Client: How does a binder grip a site where greasy side chains lie among polar groups and exposed backbone? Covering the former is rewarded, but burying the latter without partners has a cost. My target is a papain-like cysteine protease family protein from Gammaproteobacteria.

Target: MKYFIETLKGLTVATALCIAFSGYAKADAFIDVPHFQQLTPVWCWVAAAQQVIAYKKGFLNTPQQCALVEATDGASLGMCCNFGHPGCVHTGNFTQVANLISYFGGSYSTYVLPANAFIIESTLQAGKPILAQIATGGSSTHVVVIRGIKMTPTPILLINDPMAPVPYEVPFINLASIWIDGIVIN

Starting minibinder, 69 residues: GRRRRIKIKIHGNSPHAKFLYYVLRSTARYMSREELEEFKRMPKEFFGVDFDFTVEEDADDVVEVEIVD

Computed backbone of the complex, before any changes:
């Protein structure tokens, strides 16, 4: 009698652990990062920051791209948004992106290398966006936002790319082949 | 609705050409002929990758993307 009860309890625990472990290992992950297309050919960095700020603070608390450039440059209000000063049309780096997200989005960044599908999945499951810097054919780089991953049958990323008019999907291996580095937004 | 057949040929077989394959297969249906023509500049400038396209109006609603060479 006591022996059967202990055996049944052990079986139930083992079954629950197997089910939980299997489900956890195969779970897709998605977060609701809004897509904003870059407003100039060189503003992928500020558009990526804008998407993350909107995810963290909501649309109504998110500055325009031109205002984010003003903040980055320490420019007078309206220099980029009202006058369209040519000096506002420039590239930016991950430090500038991280600073904008910290200041307007209230979240710090953690450096992530190399590209790893399991790390991406667990990070997104924690509600944290990932920005990837990808190689270009020239001297500059491009920034995309990873907002989701489907793990099976092979990892597929859901990407908000400021270059594109809409979000897209790409196999992880194809993004990884041009991946330079990334940051996680906490 | 308006149905279109969009055929896209991406030149080269670099990692960037393979990446652009997935970008275009997902996004091309949302771009007009004029938007697609303007969009050529970004992959060219960013990745050094050219593509060509044709749009056939009043046809099957399909986007076909292939890498050539």
């Amino acid at each position: 009698m006591k022996y059967f009860i202990e055996t049944l309890k052990g079986l139930t625990v083992a079954t629950a652990l197997c089910i939980a472990f299997s489900g956890y290992a195969k779970a897709d992950a998605f977060i609701d990062v809004p897509h904003f297309q870059q407003l100039t050919p060189v503003w992928c960095w500020v558009a990526a920051a804008q998407q993350v700020i909107a995810y963290k603070k909501g649309f109504l608390n998110t500055p325009q791209q031109c205002a984010l450039v003003e903040a980055t440059d320490g420019a007078s209000l309206g220099m980029c948004c009202n006058f369209g000063h040519p000096g506002c049309v420039h590239t930016g780096n991950f430090t500038q992106v991280a600073n904008l997200i910290s200041y307007f989005g209230g979240s710090y960044s953690t450096y992530v290398l190399p590209a790893n599908a399991f790390i991406i999945e667990s990070t997104l499951q924690a509600g944290k966006p990932i920005l990837a810097q990808i190689a270009t054919g020239g001297s500059s780089t491009h920034v995309v936002v990873i907002r989701g991953i489907k793990m099976t049958p092979t990892p597929i990323l859901l990407i908000n790319d400021p270059m594109a008019p809409v979000p897209y999907e790409v196999p992880f291996i194809n993004l990884a082949s041009i991946w330079i580095d990334g940051i996680v937004i906490n | 609705g308006r149905r279109r057949r969009i055929k896209i040929k991406i030149h080269g077989n670099s990692p960037h050409a393979k990446f652009l394959y997935y970008v275009l297969r997902s996004t091309a249906r949302y771009m007009s002929r004029e938007e697609l023509e303007e969009f050529k500049r970004m992959p060219k400038e960013f990745f050094g990758v050219d593509f060509d396209f044709t749009v056939e109006e009043d046809a099957d609603d399909v986007v076909e993307v292939e890498i050539v060479d």

Consultant: Two binder helices face that site. All structures and outcomes here are predictions rather than measurements, so real binding may differ.

Client: Take p.Tyr22Ile, in the binder's first helix. The tyrosine rests against target Val170, Pro171 and Asn174.

Consultant: This mutant is computed to be unfavorable. It has no reliable pose, but isoleucine may lack the ring's reach.

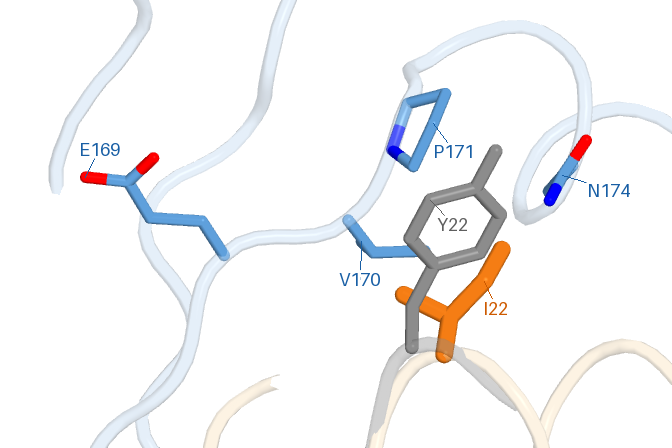
The change p.Tyr22Ile, old side chain gray and new orange, with target Val170, Pro171 and Asn174 in blue. These views use one predicted model apiece and draw its polar contacts as dashes; the text counts only contacts that most of the models share.

Client: What about p.Tyr22Arg, p.Val23Phe and p.Phe46Asn together? Besides Tyr22's contacts, Val23 touches target Tyr168, while Phe46, in the second helix, meets target His142 and makes backbone hydrogen bonds to Thr136 and Gly137.

Consultant: They are computed to be strongly unfavorable, and the placement is uncertain. Losing two aromatic contacts could matter, though no single change can be blamed.

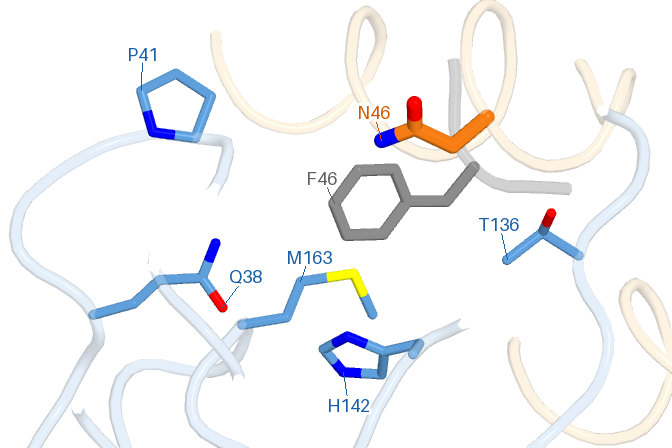
The change p.Phe46Asn, overlaid on the earlier pose, near target Pro41, Thr136 and His142.

Client: And p.Phe39Leu? This second-helix ring lies against target Met163.

Consultant: That is computed to be unfavorable. No dependable pose emerges; leucine perhaps covers methionine less well than a flat ring.

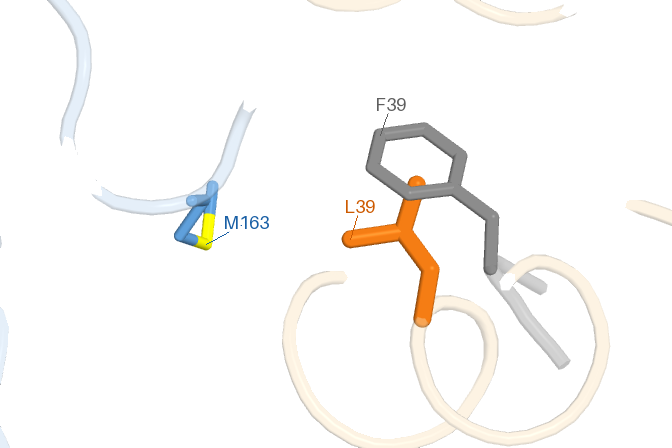
The change p.Phe39Leu beside target Met163.

Client: What of p.Pro43Asn? The proline, also in the second helix, has no consistent target contact.

Consultant: It is computed to be strongly favorable and becomes the running best. Asn43 only grazes target Met163; binder Phe47 gains target His142, and Phe46 loses its hydrogen bond to target Thr136. These contacts hardly explain the gain. Proline lacks a backbone NH, so replacing it may let the helix settle better.

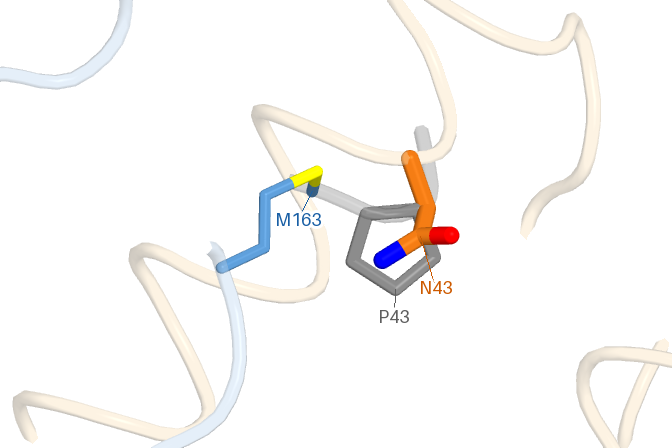
The change p.Pro43Asn beside target Met163.

Client: With Asn43 kept, how does p.Phe39Tyr fare, altering the ring on target Met163?

Consultant: It is computed to be about neutral and is not kept. Tyr39 retains that contact and adds target Ala164, so the hydroxyl seems tolerated.

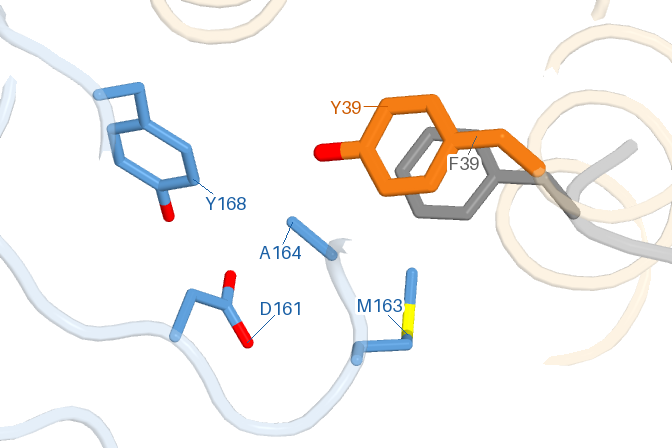
The change p.Phe39Tyr near target Met163 and Ala164.

Client: And p.Phe39Met, at the same contact?

Consultant: This one is computed to be strongly unfavorable. Met39 scarcely reaches target Met163, suggesting that a flexible hydrophobic chain cannot replace an aromatic face.

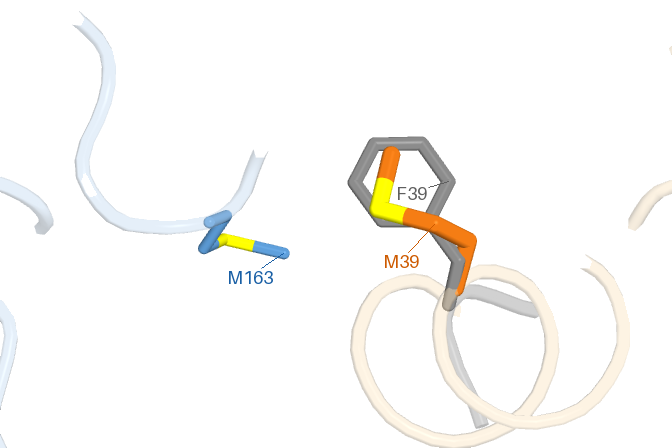
The change p.Phe39Met beside target Met163.

Client: What about p.Phe19Glu? This first-helix ring sits among target Tyr168, Val170, Leu175 and Ile178.

Consultant: The mutant is computed to be strongly unfavorable, with no trustworthy pose. Burying a charge in that greasy patch is probably costly.

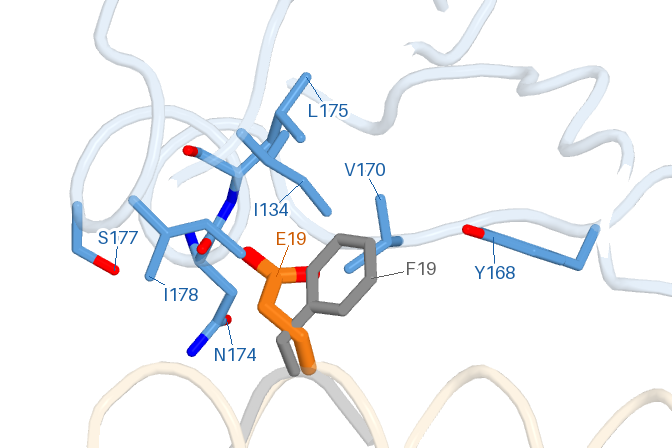
The change p.Phe19Glu, overlaid on the earlier pose, near target Tyr168, Val170, Leu175 and Ile178.

Client: Consider p.Lys18Met, p.Phe39Leu and p.Phe46Met. Lys18 grazes target Asn174, Phe39 covers target Met163, and Phe46 now touches target Pro41 and Ser140 while bonding to Gly137's backbone.

Consultant: The combination is computed to be strongly unfavorable and cannot be placed reliably. Leu39 is a suspect from its earlier showing, but the others may contribute.

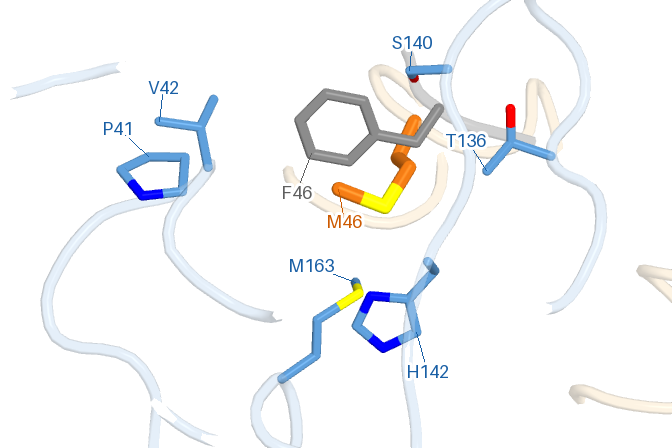
The change p.Phe46Met near target Pro41, Ser140 and His142.

Client: And p.Phe47Gln? That second-helix ring contacts target Ile134, Thr136, His142 and Met163.

Consultant: Glutamine is computed to be strongly unfavorable. It keeps target Thr136 and Met163 and adds a backbone hydrogen bond with Gly137, but loses Ile134 and His142; binder Tyr30 also leaves target Val166. A polar amide probably fills this space poorly.

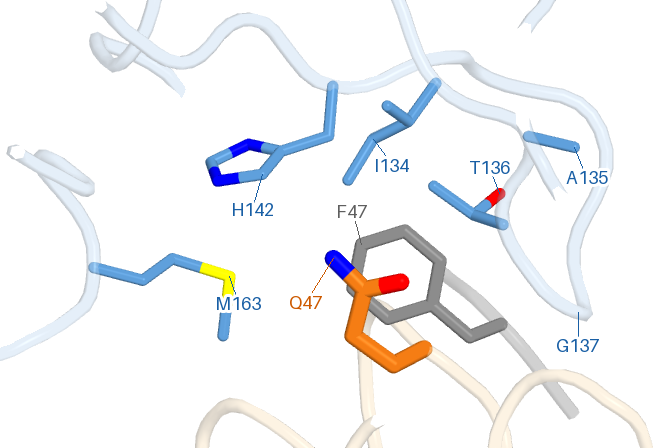
The change p.Phe47Gln near target Ile134, Thr136, His142 and Met163.

Client: What about p.Lys18Gly, p.Ser26Gly and p.Phe47Ile? Ser26, in the first helix, touches target Tyr168; the others sit as just described.

Consultant: Together they are computed to be unfavorable. Gly18 still grazes target Asn174, Gly26 has no stable contact, and binder Tyr22 loses target Val170. Ile47 keeps the ring's partners except target Ile134 and bonds to Gly137's backbone. Reduced packing or glycines loosening the helix could be responsible.

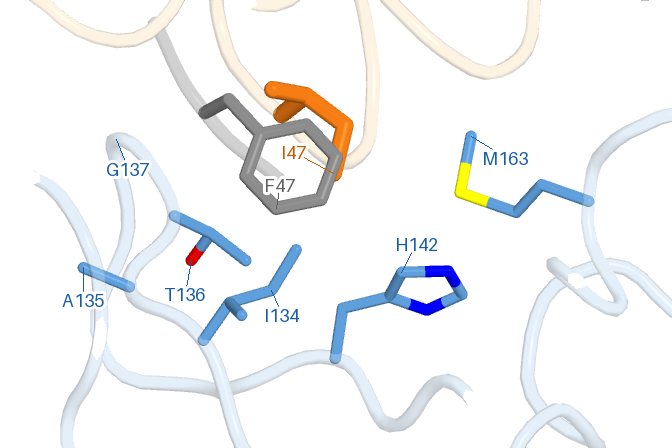
The change p.Phe47Ile near target Ile134, Thr136, His142 and Met163.

Client: And p.Ser26Tyr, replacing the serine against target Tyr168?

Consultant: That is computed to be strongly unfavorable. Tyr26 reaches target Ile156, Glu169 and Pro171, and its helix gains other contacts, but binder His16 loses target Ala135, hydrogen bond included, and Ile178. The bulk may lever that end away.

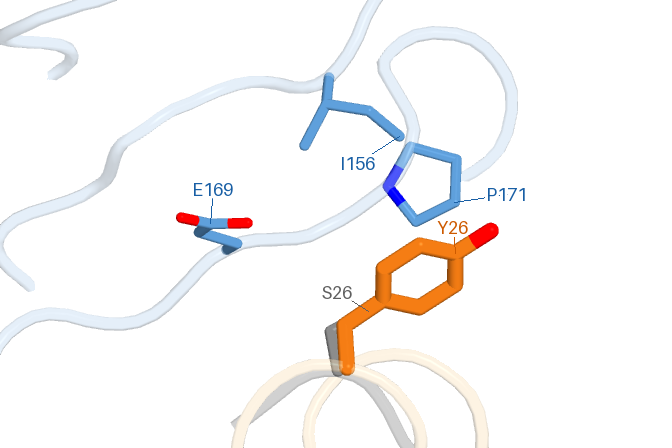
The change p.Ser26Tyr, old binder overlaid on the new pose, near target Ile156, Glu169 and Pro171.

Client: How about p.Ser26Leu, at that same serine?

Consultant: Leucine too is computed to be strongly unfavorable. It meets target Ile156, Glu169, Val170 and Pro171, but the binder shifts and His16 loses the same contacts. The original pose apparently leaves little room here.

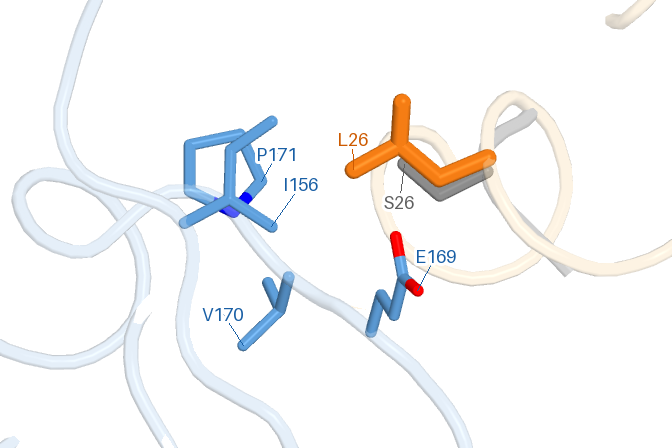
The change p.Ser26Leu, old binder overlaid on the new pose, near target Ile156, Glu169, Val170 and Pro171.

Client: What does p.Tyr22Arg do alone, replacing the ring on target Val170, Pro171 and Asn174?

Consultant: It is computed to be strongly unfavorable, leaving the pose unresolved. Arginine has length but, like isoleucine, lacks the aromatic face that probably suits the target's proline.

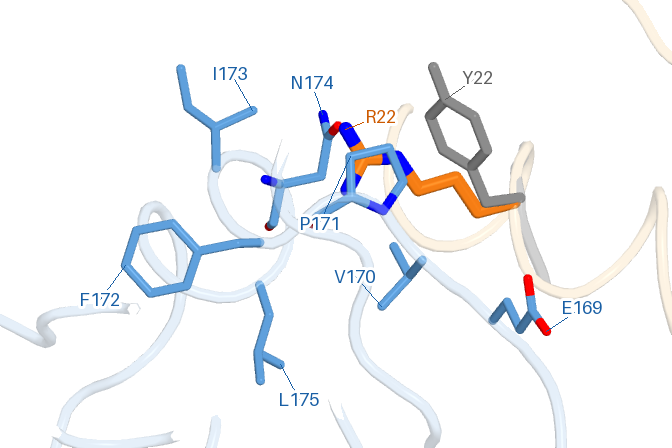
The change p.Tyr22Arg, overlaid on the earlier pose, near target Val170, Pro171 and Asn174.

Client: And p.Phe39Leu at the target Met163 contact, now with binder Asn43 present?

Consultant: Here it is computed to be strongly unfavorable. Leu39 only brushes the methionine, again suggesting that a ring is needed.

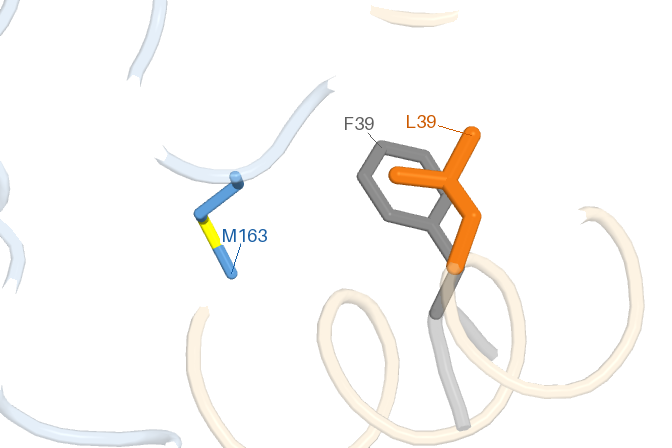
The change p.Phe39Leu beside target Met163.

Client: Consider p.His16Tyr, p.Phe19Met and p.Phe39Tyr. His16 touches target Ala135 and Ile178, bonding to the former's backbone; Phe19 occupies the greasy patch, and Phe39 covers target Met163.

Consultant: The trio is computed to be favorable and joins Asn43 in the running best. Tyr16 rests on target Thr136, Met19 keeps the patch and adds target Asn174, and Tyr39 adds target Ala164. Methionine, unlike glutamate, preserves hydrophobic character. Tyr39 alone is neutral, hinting that the first-helix changes matter, but neither is isolated.

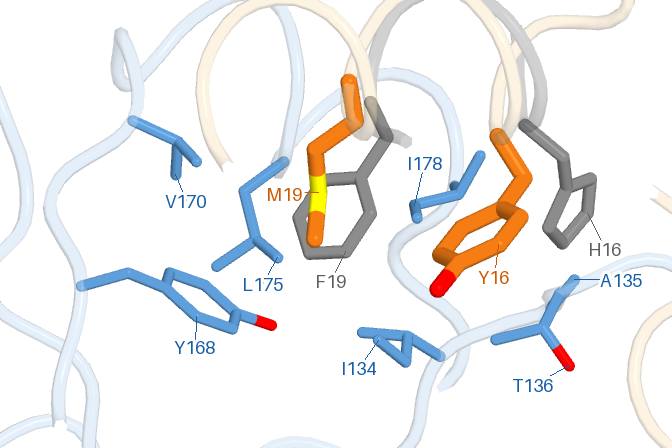
The changes p.Phe19Met and p.His16Tyr near target Thr136, Tyr168, Val170, Leu175 and Ile178.

Client: What about p.Tyr16Phe, p.Met42Phe and p.Phe47Trp? Tyr16 touches target Thr136, second-helix Met42 spans target Pro41 and Met163, and Phe47 meets target Thr136, His142 and Met163.

Consultant: This mutant is computed to be strongly unfavorable. Those contacts persist, and Trp47 adds backbone hydrogen bonds with target Gly137 and Gly138. However, binder Met19, Glu35 and Tyr39 lose target Asn174, Pro165 and Ala164, respectively. Larger rings may crowd the interface, though the three effects cannot be separated.

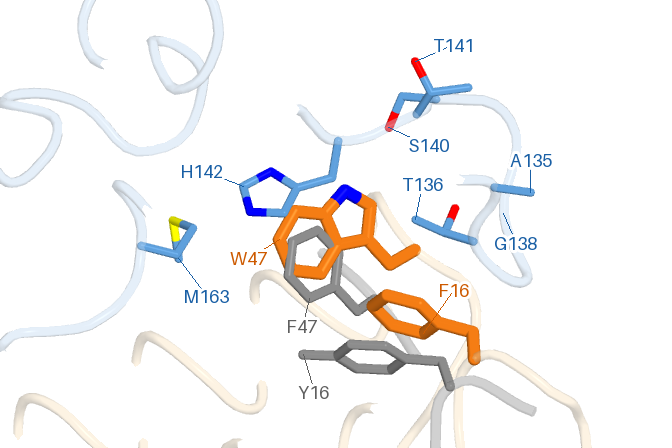
The changes p.Phe47Trp and p.Tyr16Phe near target Thr136, Gly138, His142 and Met163.

Client: And p.Met42Glu, where methionine spans target Pro41 and Met163?

Consultant: Glutamate is computed to be unfavorable. It keeps only target Met163, and its charge probably suits these nonpolar neighbors poorly.

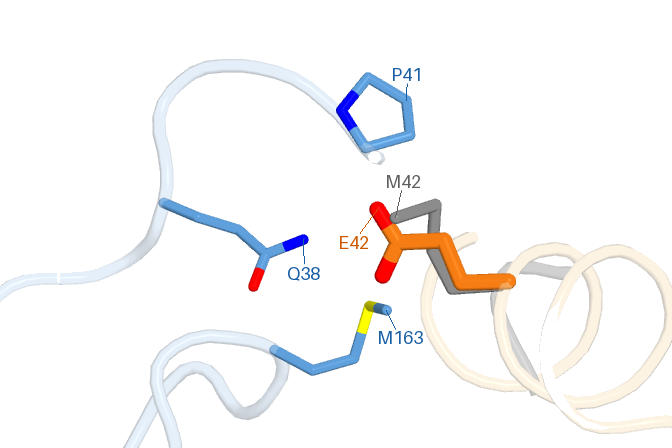
The change p.Met42Glu near target Gln38, Pro41 and Met163.

Client: What of p.Thr27Ile? This first-helix threonine lies against target Val166 and Tyr168.

Consultant: The change is computed to be favorable and is kept. Ile27 has the same partners, so the gain plausibly comes from replacing a hydroxyl with hydrocarbon against a largely nonpolar surface.

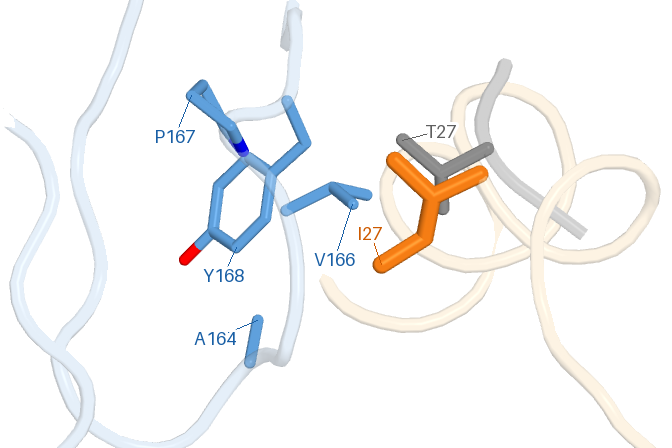
The change p.Thr27Ile near target Val166 and Tyr168.

Client: Where does that leave the design?

Consultant: The overall best carries p.His16Tyr, p.Phe19Met, p.Thr27Ile, p.Phe39Tyr and p.Pro43Asn. Against the start it is computed to be strongly favorable, with a confidently predicted interface.

Its sequence: GRRRRIKIKIHGNSPYAKMLYYVLRSIARYMSREELEEYKRMNKEFFGVDFDFTVEEDADDVVEVEIVD

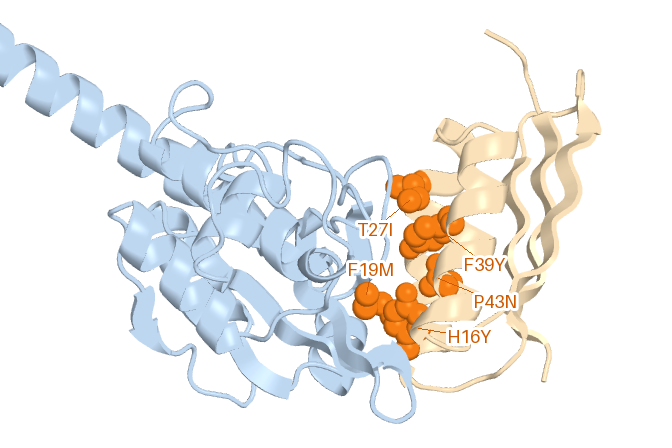
The final complex, target pale blue and binder pale orange, with side chains that differ from the start as orange spheres.

Client: So what does this target want from a binder?

Consultant: On the binder's first helix, the predictions favor a hydrophobic residue at 19 for target Tyr168, Val170, Leu175 and Ile178, tyrosine at 22 over target Pro171, and isoleucine at 27 against target Val166 and Tyr168. Position 26 suits a small serine, which in the final design hydrogen-bonds to target Glu169's backbone. Binder Tyr16 and Met19 are supported only as part of a combination.

On the second helix, they favor surrounding target Met163 with an aromatic ring at 39, methionine at 42 and phenylalanine at 47, with asparagine rather than proline at 43. Binder Phe46 stays against target Pro41, though it is never changed alone.

They disfavor charge at binder positions 19, 22 and 42, bulk at 26, and giving up the rings at 22, 39 or 47, even where a replacement brings new contacts.